Design review of a minibinder against a Bacillota DUF952 protein

A tryptophan on a short stretch of helix is the most distinctive residue of this site, which lies on a DUF952 domain-containing protein from a Bacillota bacterium. All structures and binding effects described here were computed, and none was measured.

Target sequence: MIYHITMPEIYEPMKEAGEYKIPTMEWEGFIHCLKRNQLLKVANGNYRDAKKIILLCIDETKVTSKVVEEDLYGMGETFVHVYGPINKEAVIRAVEWKPGKEGFTLPAGV

Starting binder, 83 residues: MEAVMRVVRAFEELERKIRAGGLSLKEKLDLVSEFMIDGGKVFKQQLAEAGDDEELKREIRRIKKEISKKLWALQKEFGTIIQ

Co-folded model of the target and the binder:
Amino acid sequence: MIYHITMPEIYEPMKEAGEYKIPTMEWEGFIHCLKRNQLLKVANGNYRDAKKIILLCIDETKVTSKVVEEDLYGMGETFVHVYGPINKEAVIRAVEWKPGKEGFTLPAGV
Amino acid sequence: MEAVMRVVRAFEELERKIRAGGLSLKEKLDLVSEFMIDGGKVFKQQLAEAGDDEELKREIRRIKKEISKKLWALQKEFGTIIQ
Repeated sequence: MIYHITMPEIYEPMKEAGEYKIPTMEWEGFIHCLKRNQLLKVANGNYRDAKKIILLCIDETKVTSKVVEEDLYGMGETFVHVYGPINKEAVIRAVEWKPGKEGFTLPAGV
Repeated sequence: MEAVMRVVRAFEELERKIRAGGLSLKEKLDLVSEFMIDGGKVFKQQLAEAGDDEELKREIRRIKKEISKKLWALQKEFGTIIQ
């Protein structure tokens, strides 16, 4: 299972229009994804001021684009990069993820 | 190449704004997102317009790679600001 964190304003048009603009796809050619053990660090670090984020839970065995775990720029940590669009069949769950008073905690079943 | 250098200057301004402080996480995300979308389109078009000029294409790719390294380093320093 790999994960993608996004904002509602990015995710909602993708669902309706069938078209999706994501900055890393336009610049790097990949979608930036996370391992489970990176979720709380990223959510509480980058999204701590967000009232709601969207967590996509993705079955990497169903992703049709190339999936690579790499430390692309030598930053000391690997991330999962998907080089192309993520097909809808690979998205197992889309979770509305809201912080509590003390920050984000993993959603039920994640 | 002039369009590529405009992206370089836009990145330098973005970096200055982020390092100056005073931006919310959402504001930083929005600025980086806009830069990556607009800049990515410029690089794609410039590589296409370079045709078979392999030396020019190599230079364009080198500049983009340097900006990419700096973008991801900003994420490490300031938290995840890239989508």

The starting binder surrounded that tryptophan, the target's W27, with side chains from three helices, and its C-terminal tail reached the target's Y47. Each design was built on the current lead and compared with it, and substitutions were carried forward only where a new lead is named. Substituted positions are always the binder's.

The first design put K to Y at position 69, where the helix 3 lysine had rested against the target's Y73. Predicted affinity went down. The new tyrosine only grazed Y73, so the rigid ring may have fitted less well than the flexible lysine.

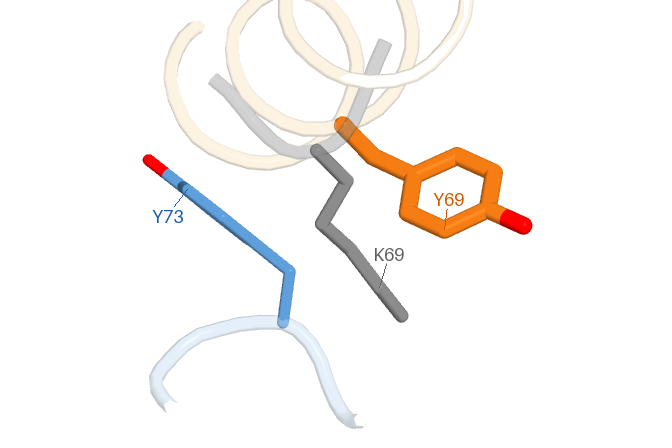
K to Y at position 69 beside the target's Y73, with the old side chain gray, the new one orange and target residues blue. Throughout, dashed lines are the polar contacts of just the one model drawn; the text counts only contacts that most of the models share.

F to W at position 43 enlarged a helix 2 ring that lay against the target's W27. This did essentially nothing to predicted binding. The tryptophan kept that contact, suggesting that phenylalanine already supplied enough nonpolar surface.

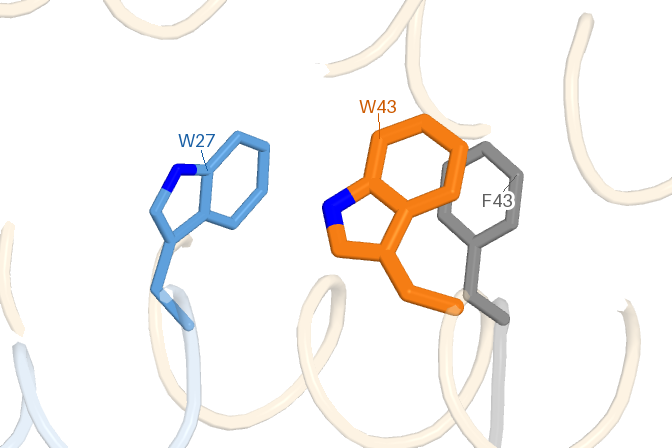
F to W at position 43, with the target's W27.

M to F at position 36 came with W to M at position 72. The methionine had touched the target's P23, T24 and W27, while the tryptophan had touched T24, F30, H32 and Y73 and hydrogen-bonded to E28. The pair was predicted to be on par with the current lead. The binder's F36 kept the same partners, but M72 held none steadily, a loss that leaves the even result unexplained.

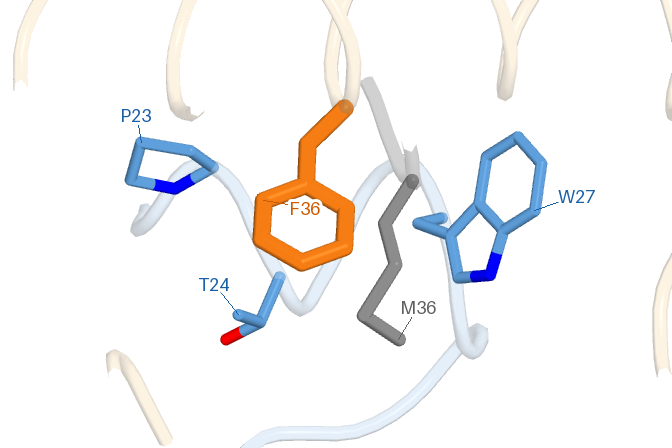
M to F at position 36, with the target's P23, T24 and W27.

L to M at position 25 and K to I at position 76 replaced helical residues with no stable target contact. Predicted affinity stayed flat. The methionine reached the target's Y47 and D49 and the isoleucine brushed N46, but helix 2 lost some packing on P23 and E26, perhaps cancelling the gains.

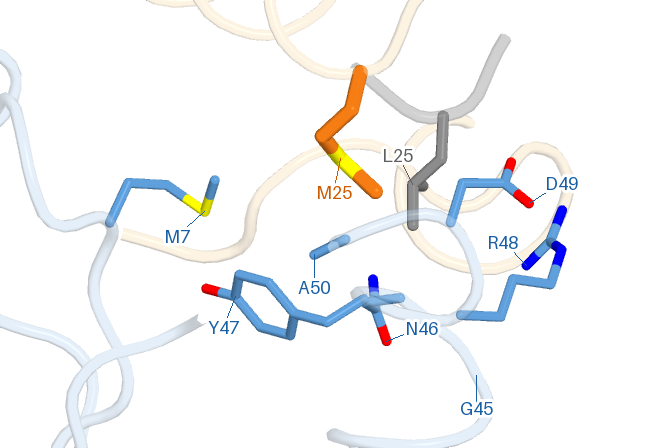
L to M at position 25, near the target's M7, Y47 and D49.

I to L at position 81 altered a tail residue that had only skimmed the target's N46. Modelled binding hardly moved. The leucine found no lasting partner, and there had probably been little to lose.

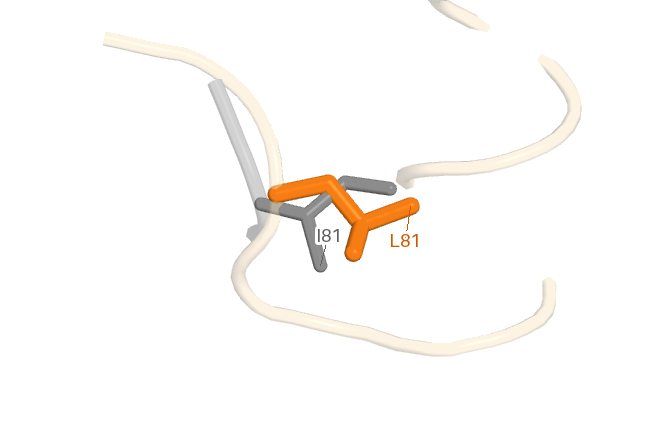
I to L at position 81, with the old binder laid onto the new pose and no target residue close enough to draw.

K to H at position 64 replaced a helix 3 lysine that lay against the target's W27 and hydrogen-bonded to its backbone. This was likely a better binder, as modelled, and became the current lead. Histidine kept both interactions and added another hydrogen bond to W27, plausibly because its compact ring offers a flat face and polar nitrogens together. Elsewhere, the binder's K44 formed a salt bridge with the target's E26, and its W72 and K76 engaged N46 and G45, respectively.

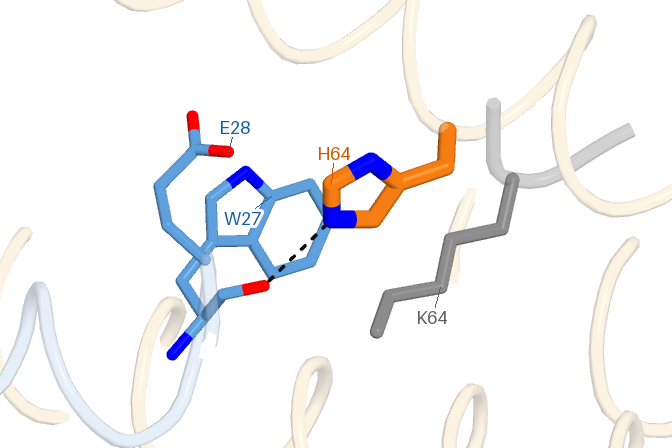
K to H at position 64, with the target's W27 and E28.

F to H at position 35 was paired with T to N at position 80. The phenylalanine had pressed on the target's W27, and the threonine on M7 and Y47. Predicted affinity fell sharply, and the complex could not be modelled reliably. Both substitutions made packing residues more polar, so either or both could have been responsible.

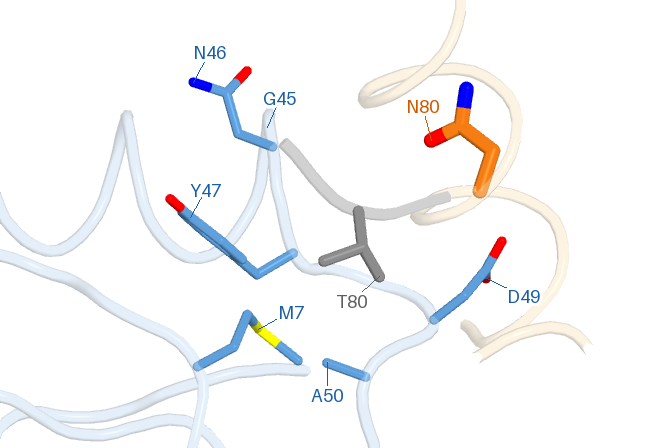
T to N at position 80, with the variant laid onto the earlier pose near the target's M7, Y47 and A50.

L to M at position 25 returned alongside K to N at position 76. The leucine now grazed the target's M7, and the lysine hydrogen-bonded to N46 and the G45 backbone. The effect on predicted binding was negligible. The methionine brushed D49, while residue 76 traded its bonds for a backbone hydrogen bond with R48, apparently an even exchange.

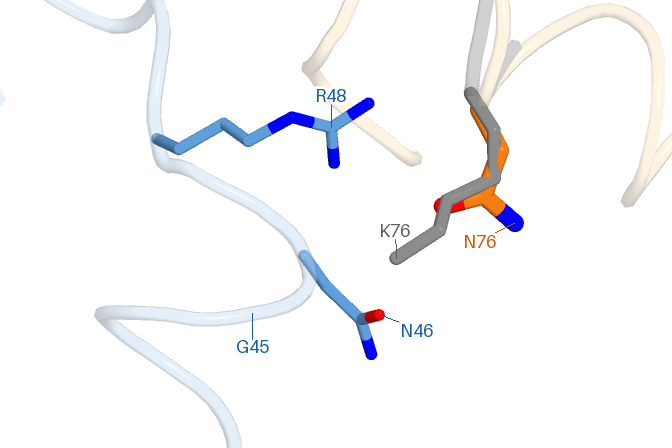
K to N at position 76, with the target's G45, N46 and R48.

M to L at position 36 changed a side chain resting on the target's P23 and W27. The design was expected to bind about as well as the current lead. Leucine covered both and also touched T24, suggesting that several nonpolar shapes fit here.

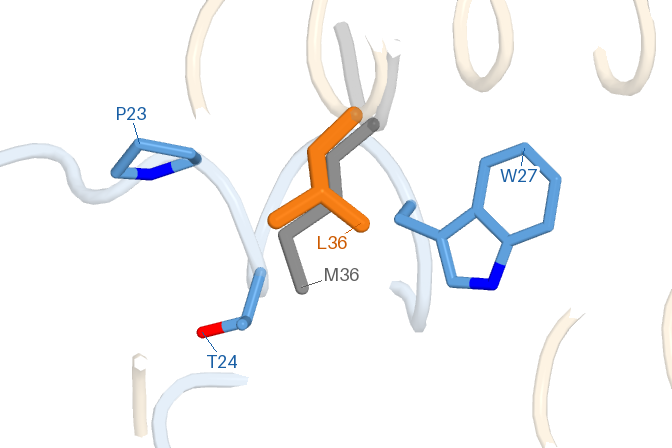
M to L at position 36, with the target's P23, T24 and W27.

K to R at position 41 lengthened a helix 2 residue that just reached the target's E26. Computed affinity was level. Arginine formed a salt bridge with E26, but such pairs often gain little when water competes for both charges.

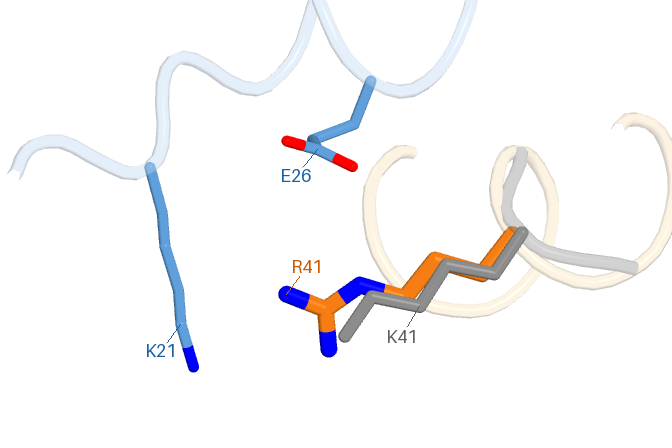
K to R at position 41, with the target's K21 and E26.

I to L at position 67 came with I to V at position 81. The former isoleucine had touched the target's W27, while the latter now lay against N46 and made a backbone hydrogen bond to Y47. Together they improved predicted binding and became the current lead. Leucine stayed on W27, and valine added packing on Y47 and a backbone-to-backbone hydrogen bond with N46. The smaller side chain may have let the tail settle closer, though neither substitution was tested alone.

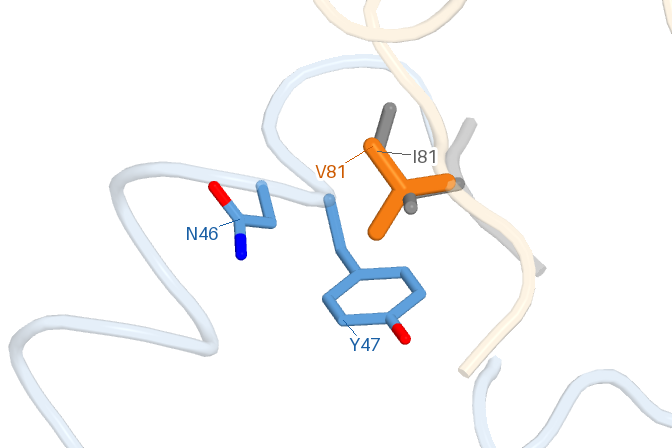
I to V at position 81, with the target's N46 and Y47.

L to Q at position 29 replaced a helix 2 leucine that sat against the target's M7 and E9. This was predicted to be a far poorer binder. Glutamine barely reached either residue, and the binder's V81 and I82 lost packing on the target's Y47 and P23, respectively. The leucine probably covered nonpolar surface and helped support the tail.

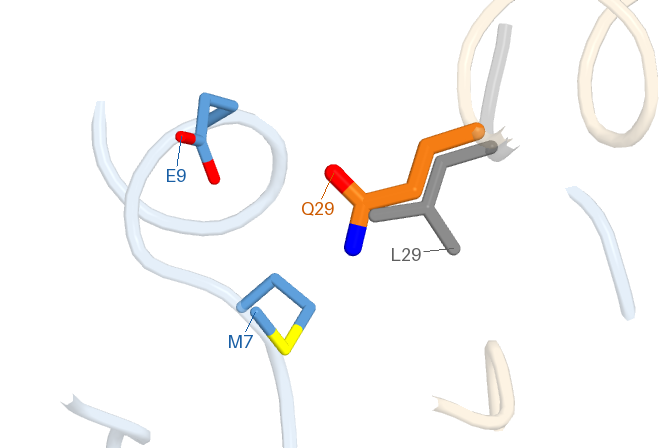
L to Q at position 29, with the target's M7 and E9.

K to D at position 69 accompanied Q to M at position 83. The lysine no longer had a steady partner, while the terminal glutamine hydrogen-bonded to the target's T24, H32 and Y47 and leaned on Y47. Predicted affinity rose, making this the current lead. Aspartate made no stable contact, whereas methionine kept the backbone bond to T24 and nestled against H32, V42 and Y47. Filling that largely nonpolar pocket is a plausible reason, but the charge reversal may also have contributed.

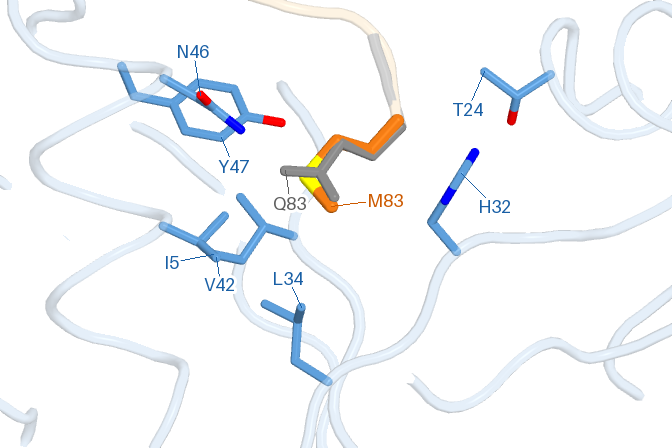
Q to M at position 83, with the target's T24, H32, V42 and Y47.

F to M at position 43 and L to F at position 67 changed two residues touching the target's W27. They did little to modelled binding. Methionine maintained contact and phenylalanine only skimmed the ring, so this edge of the cluster seemed tolerant.

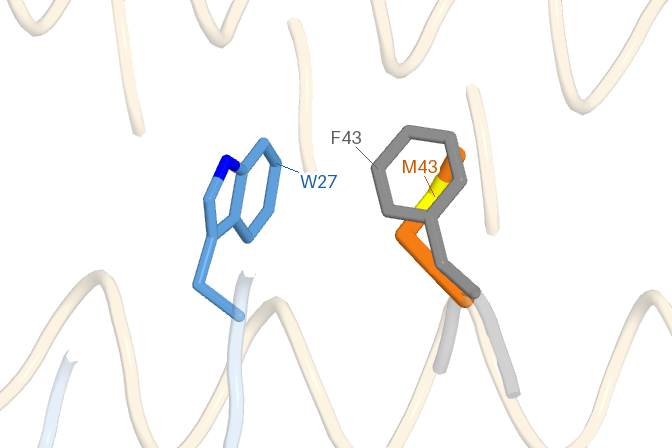
F to M at position 43, with the target's W27.

D to N at position 52 removed a charge from a loop with no regular target contact. The design was likely, by prediction, to match the current lead. Asparagine also stayed clear of the target, which probably explains the indifference.

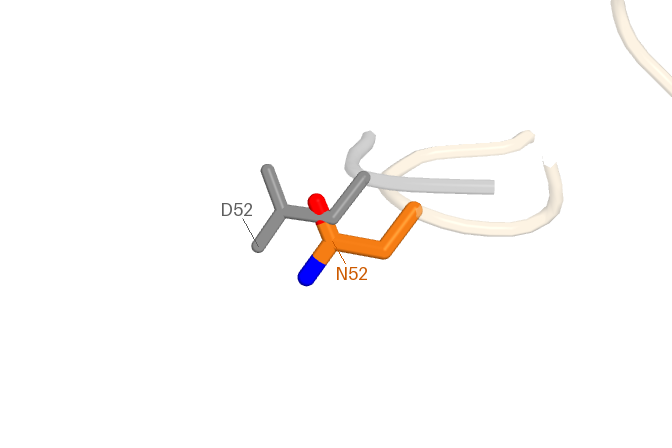
D to N at position 52, with no target residue close enough to draw.

V to I at position 81 came with I to L at position 82. The valine had made backbone hydrogen bonds with the target's N46 and Y47, and the isoleucine had touched I10 and P23. Computed affinity declined. The bonds survived, but the binder's L82 lost P23, its L29 lost E9 and its T80 lost A50. The tail appeared sensitive to shape, although the two effects could not be separated.

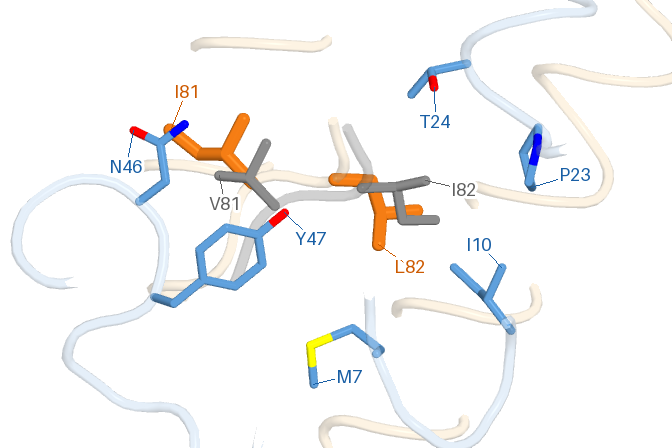
V to I at position 81 and I to L at position 82, with the target's I10, P23, N46 and Y47.

L to Y at position 29 was combined with K to R at position 76. The leucine had touched the target's M7 and E9, and residue 76 had hydrogen-bonded with G45, N46 and R48. The pair reduced predicted binding. Tyrosine shifted to M7 and I10, arginine made none of those bonds, and the binder's T80 slipped off the target's M7 and A50. Either bulkier residue might have disturbed the tail.

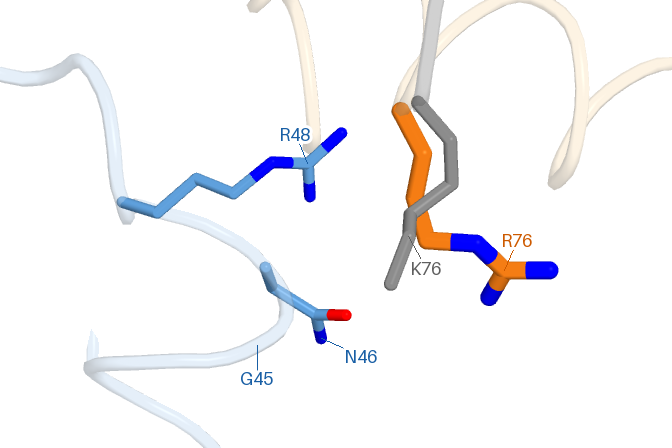
K to R at position 76, with the target's G45, N46 and R48.

I to L at position 37 joined L to F at position 67. The isoleucine had rested on the target's P23 and E26, and the leucine on W27. Predicted binding was comparable to that of the current lead. Both replacements kept their partners, consistent with tolerant nonpolar packing, although the binder's M83 lost its backbone bond to the target's T24.

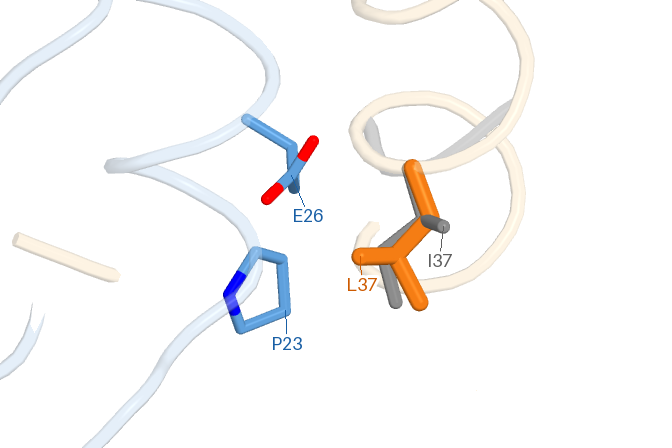
I to L at position 37, with the target's P23 and E26.

The best design overall carried H64, L67, D69, V81 and M83. It was predicted to bind far better than the starting binder, with a confidently modelled interface.

Final sequence: MEAVMRVVRAFEELERKIRAGGLSLKEKLDLVSEFMIDGGKVFKQQLAEAGDDEELKREIRRIHKELSDKLWALQKEFGTVIM

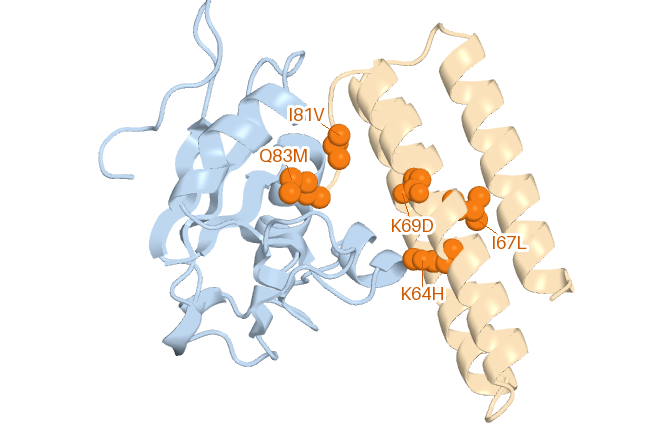
The whole final complex, with the target pale blue, the binder pale orange and the side chains that differ from the start as orange spheres.

The predictions favored a nonpolar enclosure for the target's W27, built from binder positions 7, 35, 36, 43 and 67, with histidine at 64 supplying hydrogen bonds. Positions 36, 43 and 67 accepted several hydrophobic side chains. Leucine was favored at binder position 29, against the target's M7 and E9.

In the binder's tail, the predictions favored T80 against the target's M7, Y47 and A50, a small V81 along N46 and Y47, I82 against I10 and P23, and M83 among H32, V42 and Y47. Support for these tail choices came mostly from paired substitutions.

The predictions argued against glutamine at binder position 29, tyrosine at 69, making 35 and 80 more polar together, enlarging 29 and 76 together, and combining isoleucine at 81 with leucine at 82. An added salt bridge from position 41 to the target's E26 brought no predicted gain.